Variants of a nanobody against an Actinomycetes glutaredoxin

Target glutaredoxin sequence: MPMTQPTHRRQVELLTRDGCAICLRVHAQLAELAGELDFDLVSTDVDVAASAGNAQLRAEFGDRLPVILLDGREHSYWEVDEPRLRADLAS

Starting nanobody (VHH) sequence: EVQLVESGGGLVQPGGSLTLSCAASGSVFSIDFAAWYRQAPGKKRELVAGISSSGYTYYMDSVKGRFTISRDNAKNSVYLQMNSLRAEDTAVYYCAADIRLDGGTVRFYLYWGQGTLVTVSS

Backbone model:
Amino acid sequence: MPMTQPTHRRQVELLTRDGCAICLRVHAQLAELAGELDFDLVSTDVDVAASAGNAQLRAEFGDRLPVILLDGREHSYWEVDEPRLRADLAS
Amino acid sequence: EVQLVESGGGLVQPGGSLTLSCAASGSVFSIDFAAWYRQAPGKKRELVAGISSSGYTYYMDSVKGRFTISRDNAKNSVYLQMNSLRAEDTAVYYCAADIRLDGGTVRFYLYWGQGTLVTVSS
């Protein structure tokens, strides 16, 4: 049976912390790619999330920021795995 | 509805200065990371300078010491002071910002401005 979905953009989420120079560089790379690869870029500061009642992101990811999630699952950390991201977004 | 609007671009001689401004309007609860990118004809868009909500800054190597990014959170505005301009700085400059739309979410969404042209020529 063919499955028909409404048009939607894939989501790349960047987990960050304030004062993180590597996070800024990775953010810039992802922002550039978002136009090319047609995904939404969303950022979450893990300390802000914890202050708002969701400490799970900091507990799980806080020791290796920045973390890149694709559709809610860890894709890479500290660096964008650009070849793999391109391949995964194409599928 | 959020809009980022850049201003301050123009024609300037080498060695000159310009100040770019970017104002966010609409449903803005807060702004996290904000930045200036540029795109010269035939080239990829590149990060020029960025600034975190706490004031931590980043600059590409070729503009360090010449450009200064700053922000005014009360006005939801971001600025780029460009000094000692060179022909290679000629580009369309874009403001980008991670914007939290309301207090009901902790997510920041990336928005872009329309761009402002800076031309450095004799």

The site on the target comprised a loop (D18 to C20), a helix face (A21 to G35), a strand (L41 to D45) and nearby residues such as V48. In the starting binder, CDR2 lay against the loop, CDR1 and the framework met the helix, and CDR3 ran along the strand and also reached the helix. Numbering is sequential along each chain and follows no antibody scheme.

All structures and binding effects described here were computed, not measured. Each variant was made by mutating the best binder so far, called the reference, and was compared with it.

If D32H were made in CDR1, binding would probably be greatly improved. The original aspartate sat close to target D45, placing like charges together, whereas histidine rested against D45 and hydrogen-bonded to it. Binder S53 and S54 also gained hydrogen bonds to target D18. Relief of the charge repulsion plausibly explained much of the gain, and this variant became the reference.

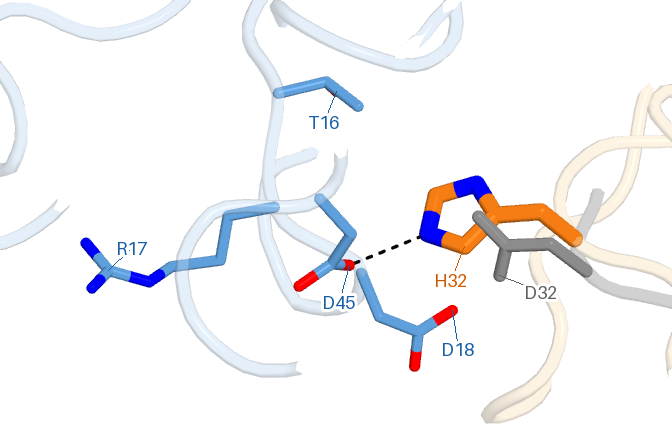
D32H, with the old side chain in gray, the new one in orange and target T16, R17, D18 and D45 in blue. Each close-up shows one of several predicted models, with close polar atoms joined by dashes; a bond that most other predictions lack is treated as absent in the text.

In silico, the affinity of the CDR3 variant F108G declined relative to the reference. Glycine kept the backbone hydrogen bond with target S43 but lost the ring's contact with that residue, and the bond from binder H32 to target D45 also disappeared. A more flexible backbone with no side chain may have sat less firmly along the strand. F108 was retained.

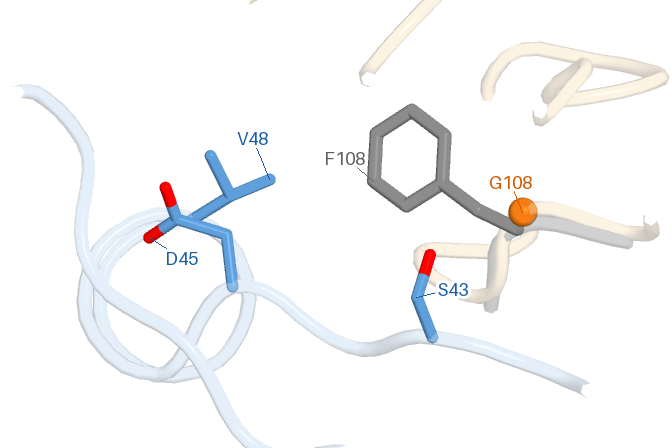
F108G beside target S43, D45 and V48.

T57I, in CDR2, was predicted to leave binding essentially unchanged. Threonine only grazed target L24, and isoleucine made no consistent contact, suggesting a peripheral position. Hydrogen bonds from binder S53 and D98 were lost at no evident cost. The mutation was not kept.

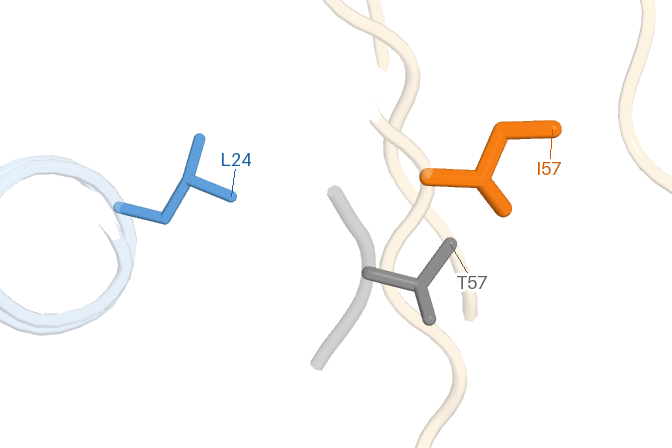
T57I with target L24.

With R107G in CDR3, binding was expected to decrease relative to the reference. Arginine had formed a salt bridge with target E13 and lain against V42, while glycine scarcely reached the strand. Losing both the charge pair and the nonpolar contact was the likely cost, and the reference stood.

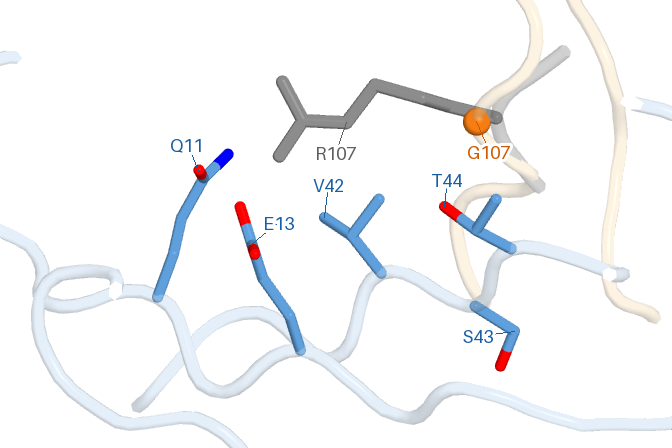
R107G near target E13, V42, S43 and T44.

If R107D were made instead, binding would probably be compromised. Aspartate maintained contact with target V42 and added a hydrogen bond to T44, but an acidic side chain could not pair with E13. The new bond apparently did not compensate for the salt bridge, so R107 stayed.

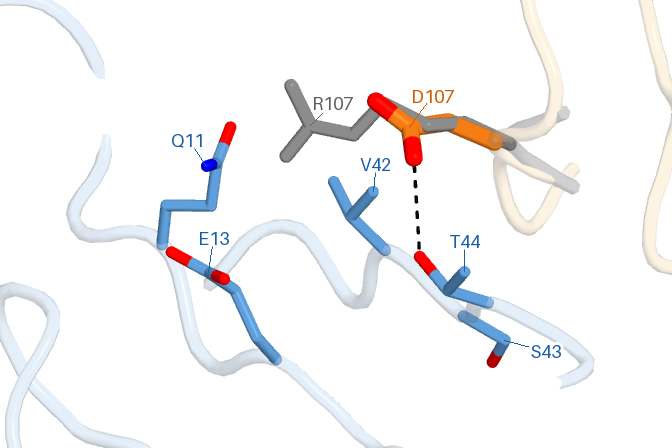
R107D near target E13, V42, S43 and T44.

The computed affinity of S52D + R100E + Y109I, spanning CDR2 and CDR3, improved over the reference. Serine had made only glancing contacts, whereas D52 settled against target D18 and hydrogen-bonded to the G19 backbone, despite bringing two acidic groups together. E100 lost the arginine's faint contact with target V48, and I109 touched target V42 more lightly than tyrosine had.

Elsewhere, binder F33 gained contact with target A28, and binder W112 bonded to the backbone of target A31. Hydrogen bonds from binder H32 to target D45, and from binder S53 and S54 to target D18, were lost. This comparison could not apportion the gain, and all three mutations entered the reference.

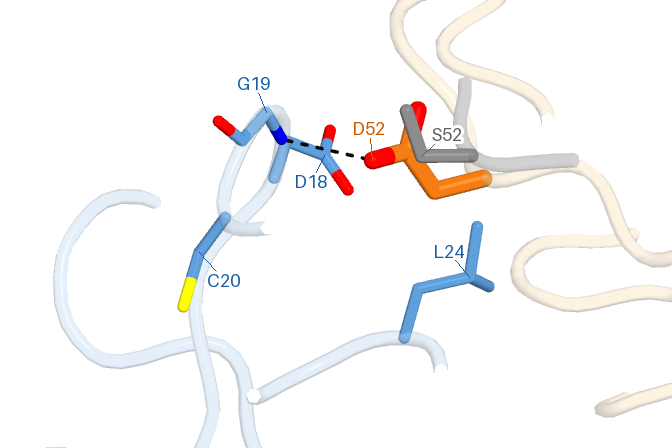
S52D with target D18, G19, C20 and L24.

D52G was predicted to weaken binding. Glycine removed the like-charge pairing with target D18, but also gave up close contact with it and the bond to the G19 backbone. Binder F33 and Y37 lost helix contacts, although H32 and S54 regained hydrogen bonds. The aspartate's contacts seemed to outweigh its electrostatic cost, and D52 was kept.

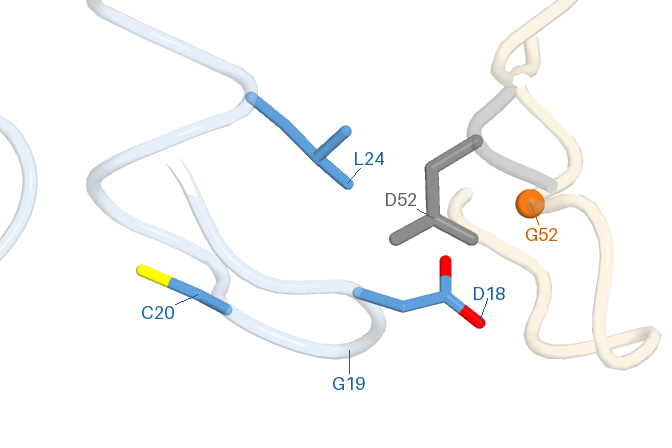
D52G with target D18, G19, C20 and L24.

For D52A + V106G + F108H, binding was expected to fall far below that of the reference. A52 touched target L24 in place of the loop residues D18 and G19. G106 traded the valine's nonpolar contacts with target V48 and A49 for a backbone hydrogen bond with D45, while H108 preserved the backbone bond with target S43. Simultaneous losses in CDR2 and CDR3 may have added up, but no single mutation could be blamed. The variant was set aside.

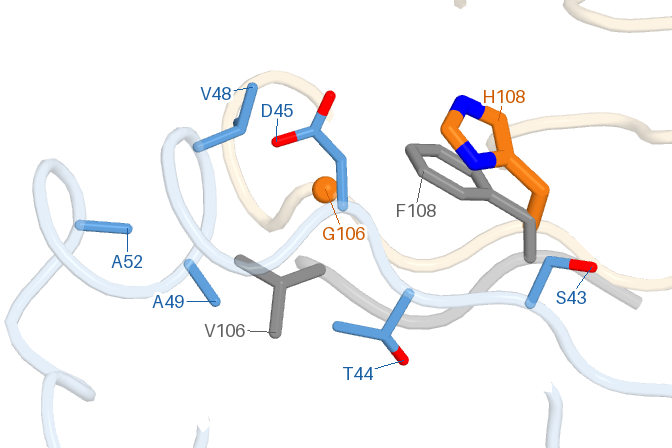
V106G and F108H with target S43, D45, V48 and A49.

If F108Q were made, binding would probably be improved. Glutamine retained the backbone hydrogen bond with target S43 and fitted against that residue, which phenylalanine no longer did in this reference. A flexible polar side chain may suit this polar part of the strand. A like-charge approach between binder K44 and target R86 also disappeared. This variant became the reference.

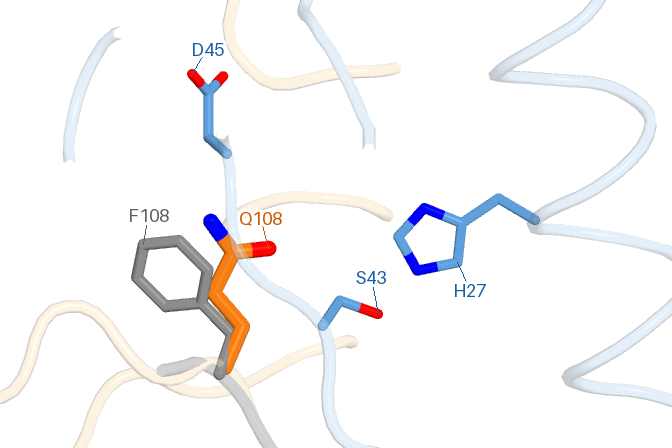
F108Q with target H27, S43 and D45.

In silico, the affinity of the CDR2 variant Y56F was on par with the reference. Both rings covered target G19, A21 and L24, implying that the tyrosine hydroxyl contributed little. The mutation was not carried forward.

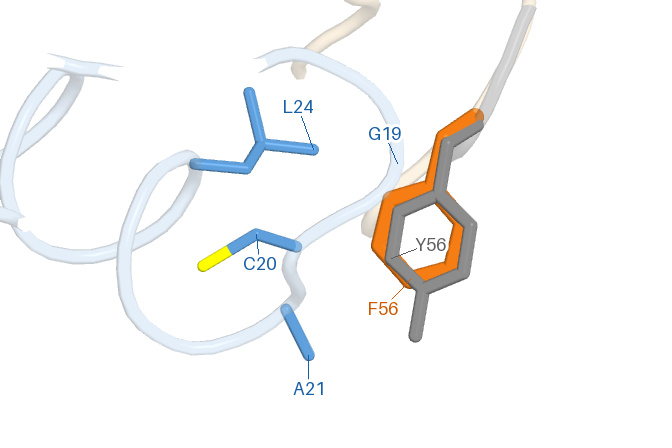
Y56F against target G19, C20, A21 and L24.

S54V, also in CDR2, was predicted to make little difference to binding. Valine leaned on target D18 as serine had, so a hydroxyl appeared unnecessary here. Binder Y56 lost contact with target A21, and binder K44 again approached target R86. The reference was unchanged.

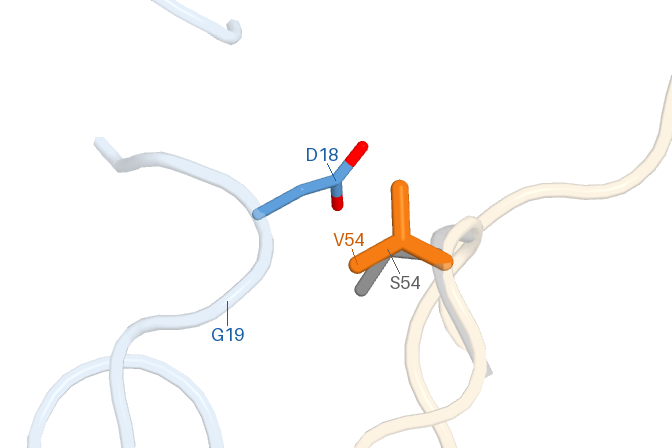
S54V beside target D18 and G19.

With V106D in CDR3, binding was expected to decrease. Valine had made a hydrophobic contact with target V48, whereas aspartate only skimmed V48 and its surroundings. A charged group with no partner was probably a poor match for this largely nonpolar patch, and V106 remained.

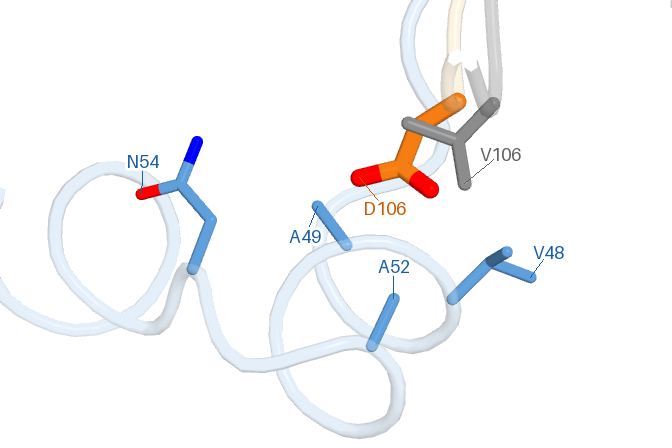
V106D near target V48, A49, A52 and N54.

If S53H + Y56V + R107I were introduced, binding would probably be much the same. H53 gained a backbone hydrogen bond to target D18. The smaller V56 kept contact with target G19 but not A21 or L24, and I107 only brushed target V42, where arginine had rested. Binder S54 gained a bond to the target loop, while binder W112 lost helix contacts.

Gains and losses may have cancelled. R107 also lacked its salt bridge to target E13 in this reference, which may have made it easier to replace. None of the three mutations was kept.

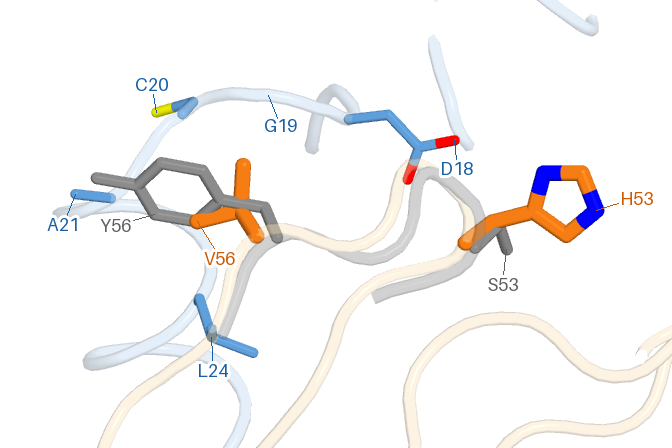
Y56V and S53H with target D18, G19, A21 and L24.

The modelled affinity of the CDR1 variant F33N declined sharply relative to the reference. Phenylalanine had spanned target L24, H27, A28 and A31, whereas asparagine offered only a hydrogen bond to H27. Binder Y37 and Y58 also lost helix contacts. A small polar group apparently could not replace a ring covering this mostly nonpolar surface, and F33 was retained.

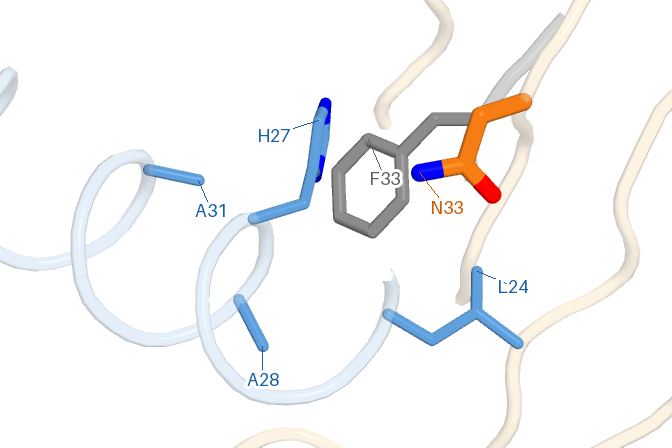
F33N facing target L24, H27, A28 and A31.

G50A, in CDR2, was predicted to leave binding about the same. The added methyl group turned a marginal contact with target L24 into a closer one. There seemed to be room for it but little to gain, and it was not adopted.

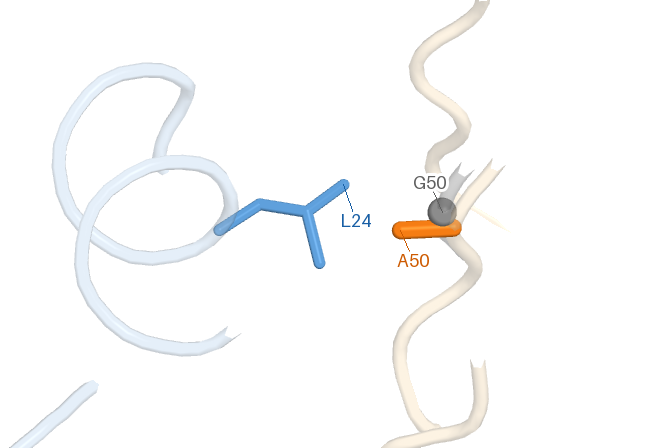
G50A beside target L24.

With V106Y, binding was expected to stay level with the reference. Tyrosine gave up the contact with target V48, spread over T44, A49, A52 and N54, and hydrogen-bonded to N54. The broader footprint appeared to be an even exchange for the valine's compact hydrophobic contact, so the reference stood.

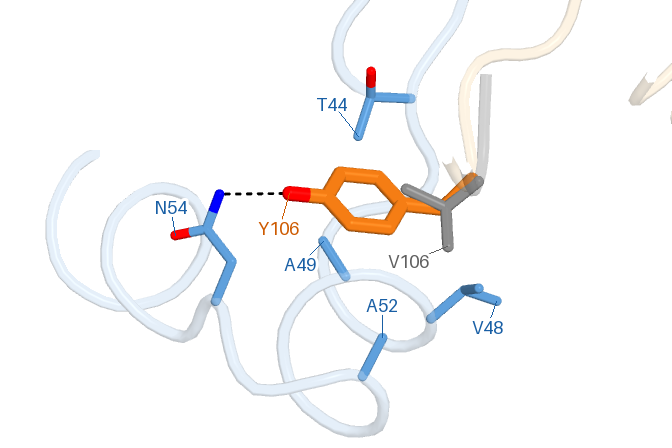
V106Y with target T44, V48, A49, A52 and N54.

If L110V were made in CDR3, binding would probably be severely compromised. Leucine had bridged target A31 in the helix and L41 in the strand, and had formed a backbone hydrogen bond with L41. Valine still touched L41 but lost both that bond and the A31 contact, and binder F33 lost part of its hold on the helix. The shorter, beta-branched side chain probably could not fill the space between helix and strand. L110 stayed.

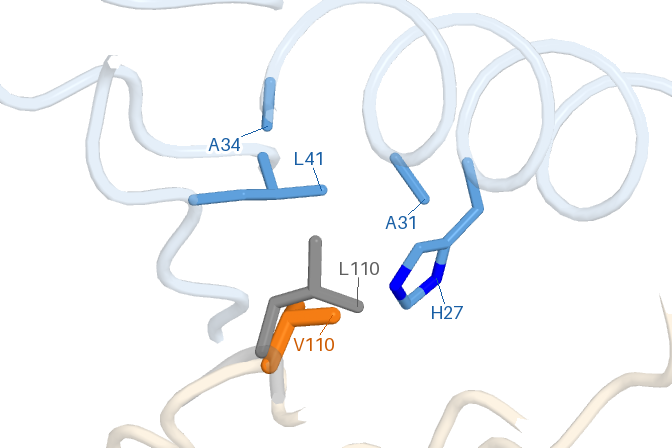
L110V among target H27, A31, A34 and L41.

In silico, the affinity of F33Q fell far below that of the reference. Glutamine lay against target H27 but lost the ring's contacts with L24, A28 and A31. Binder Y37 and W112 also lost their hydrogen bonds to the helix backbone. Together with F33N, this suggested a need for nonpolar bulk that a longer amide did not meet. The mutation was discarded.

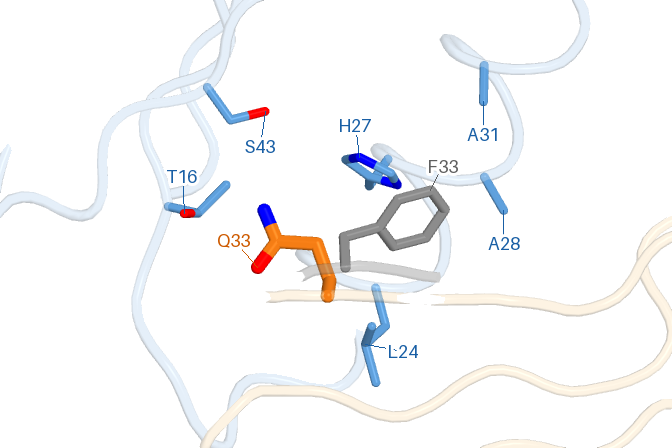
F33Q facing target L24, H27, A28 and A31.

D98N, in CDR3, was predicted to have no appreciable effect on binding. Asparagine preserved the hydrogen bonds to target H27 and S43, fitted more closely against H27 and added a bond to the L41 backbone. Hydrogen bonding therefore seemed more relevant than charge here, although the contacts did not explain why the additions brought no benefit. D98 was retained.

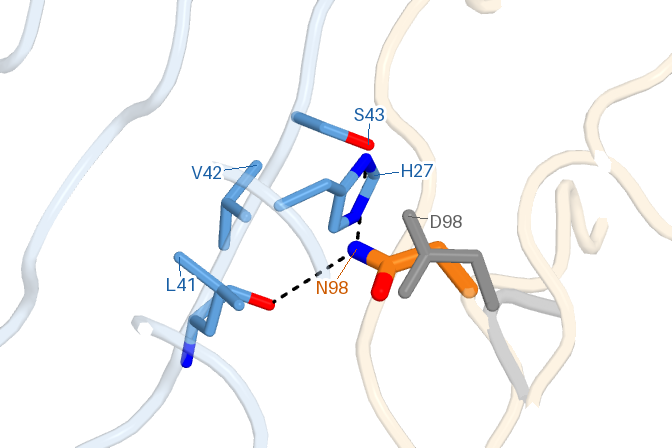
D98N with target H27, L41, V42 and S43.

The best design overall carried D32H + S52D + R100E + F108Q + Y109I. It was predicted to bind far better than the starting nanobody, and its interface was modelled with confidence.

Final nanobody sequence: EVQLVESGGGLVQPGGSLTLSCAASGSVFSIHFAAWYRQAPGKKRELVAGIDSSGYTYYMDSVKGRFTISRDNAKNSVYLQMNSLRAEDTAVYYCAADIELDGGTVRQILYWGQGTLVTVSS

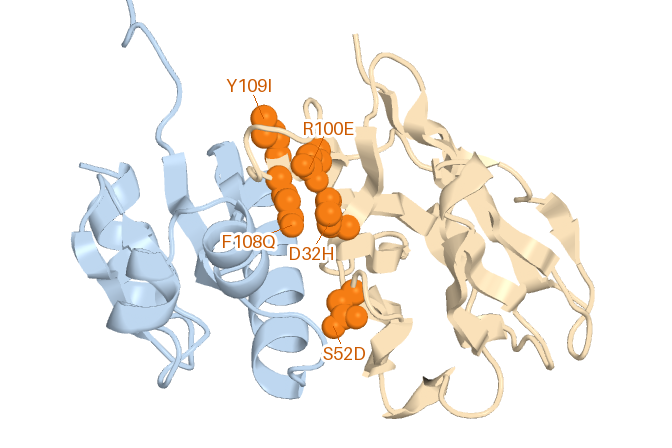
The final complex, with the target in pale blue, the binder in pale orange and the side chains that differ from the start as orange spheres.

Taken together, the predictions favored a binder that covered the target helix with large hydrophobic side chains and paired its CDR3 backbone with the target strand. Binder F33 and L110 carried this arrangement most clearly, with an aromatic ring across target L24 to A31 and a leucine reaching between target A31 and L41. Binder Y37, L47, Y58 and W112 added helix contacts but were not varied.

Around that core, the predictions favored histidine over aspartate at binder position 32, near target D45, along with aspartate at 52 to bond to the target loop and glutamine at 108 against target S43. Position 106 accepted valine or tyrosine, and position 98 accepted aspartate or asparagine as a hydrogen-bonding partner. Arginine was preferred to glycine or aspartate at 107 when it could reach target E13. The modest changes tried alone at 50, 54, 56 and 57 made little predicted difference.

The changes to avoid, according to the predictions, were polar amides at binder position 33, shortening 110 to valine, aspartate at 32, 106 or 107, and glycine at 52, 107 or 108. Extra hydrogen bonds did not reliably raise predicted affinity, and they did not make up for lost hydrophobic cover on the helix.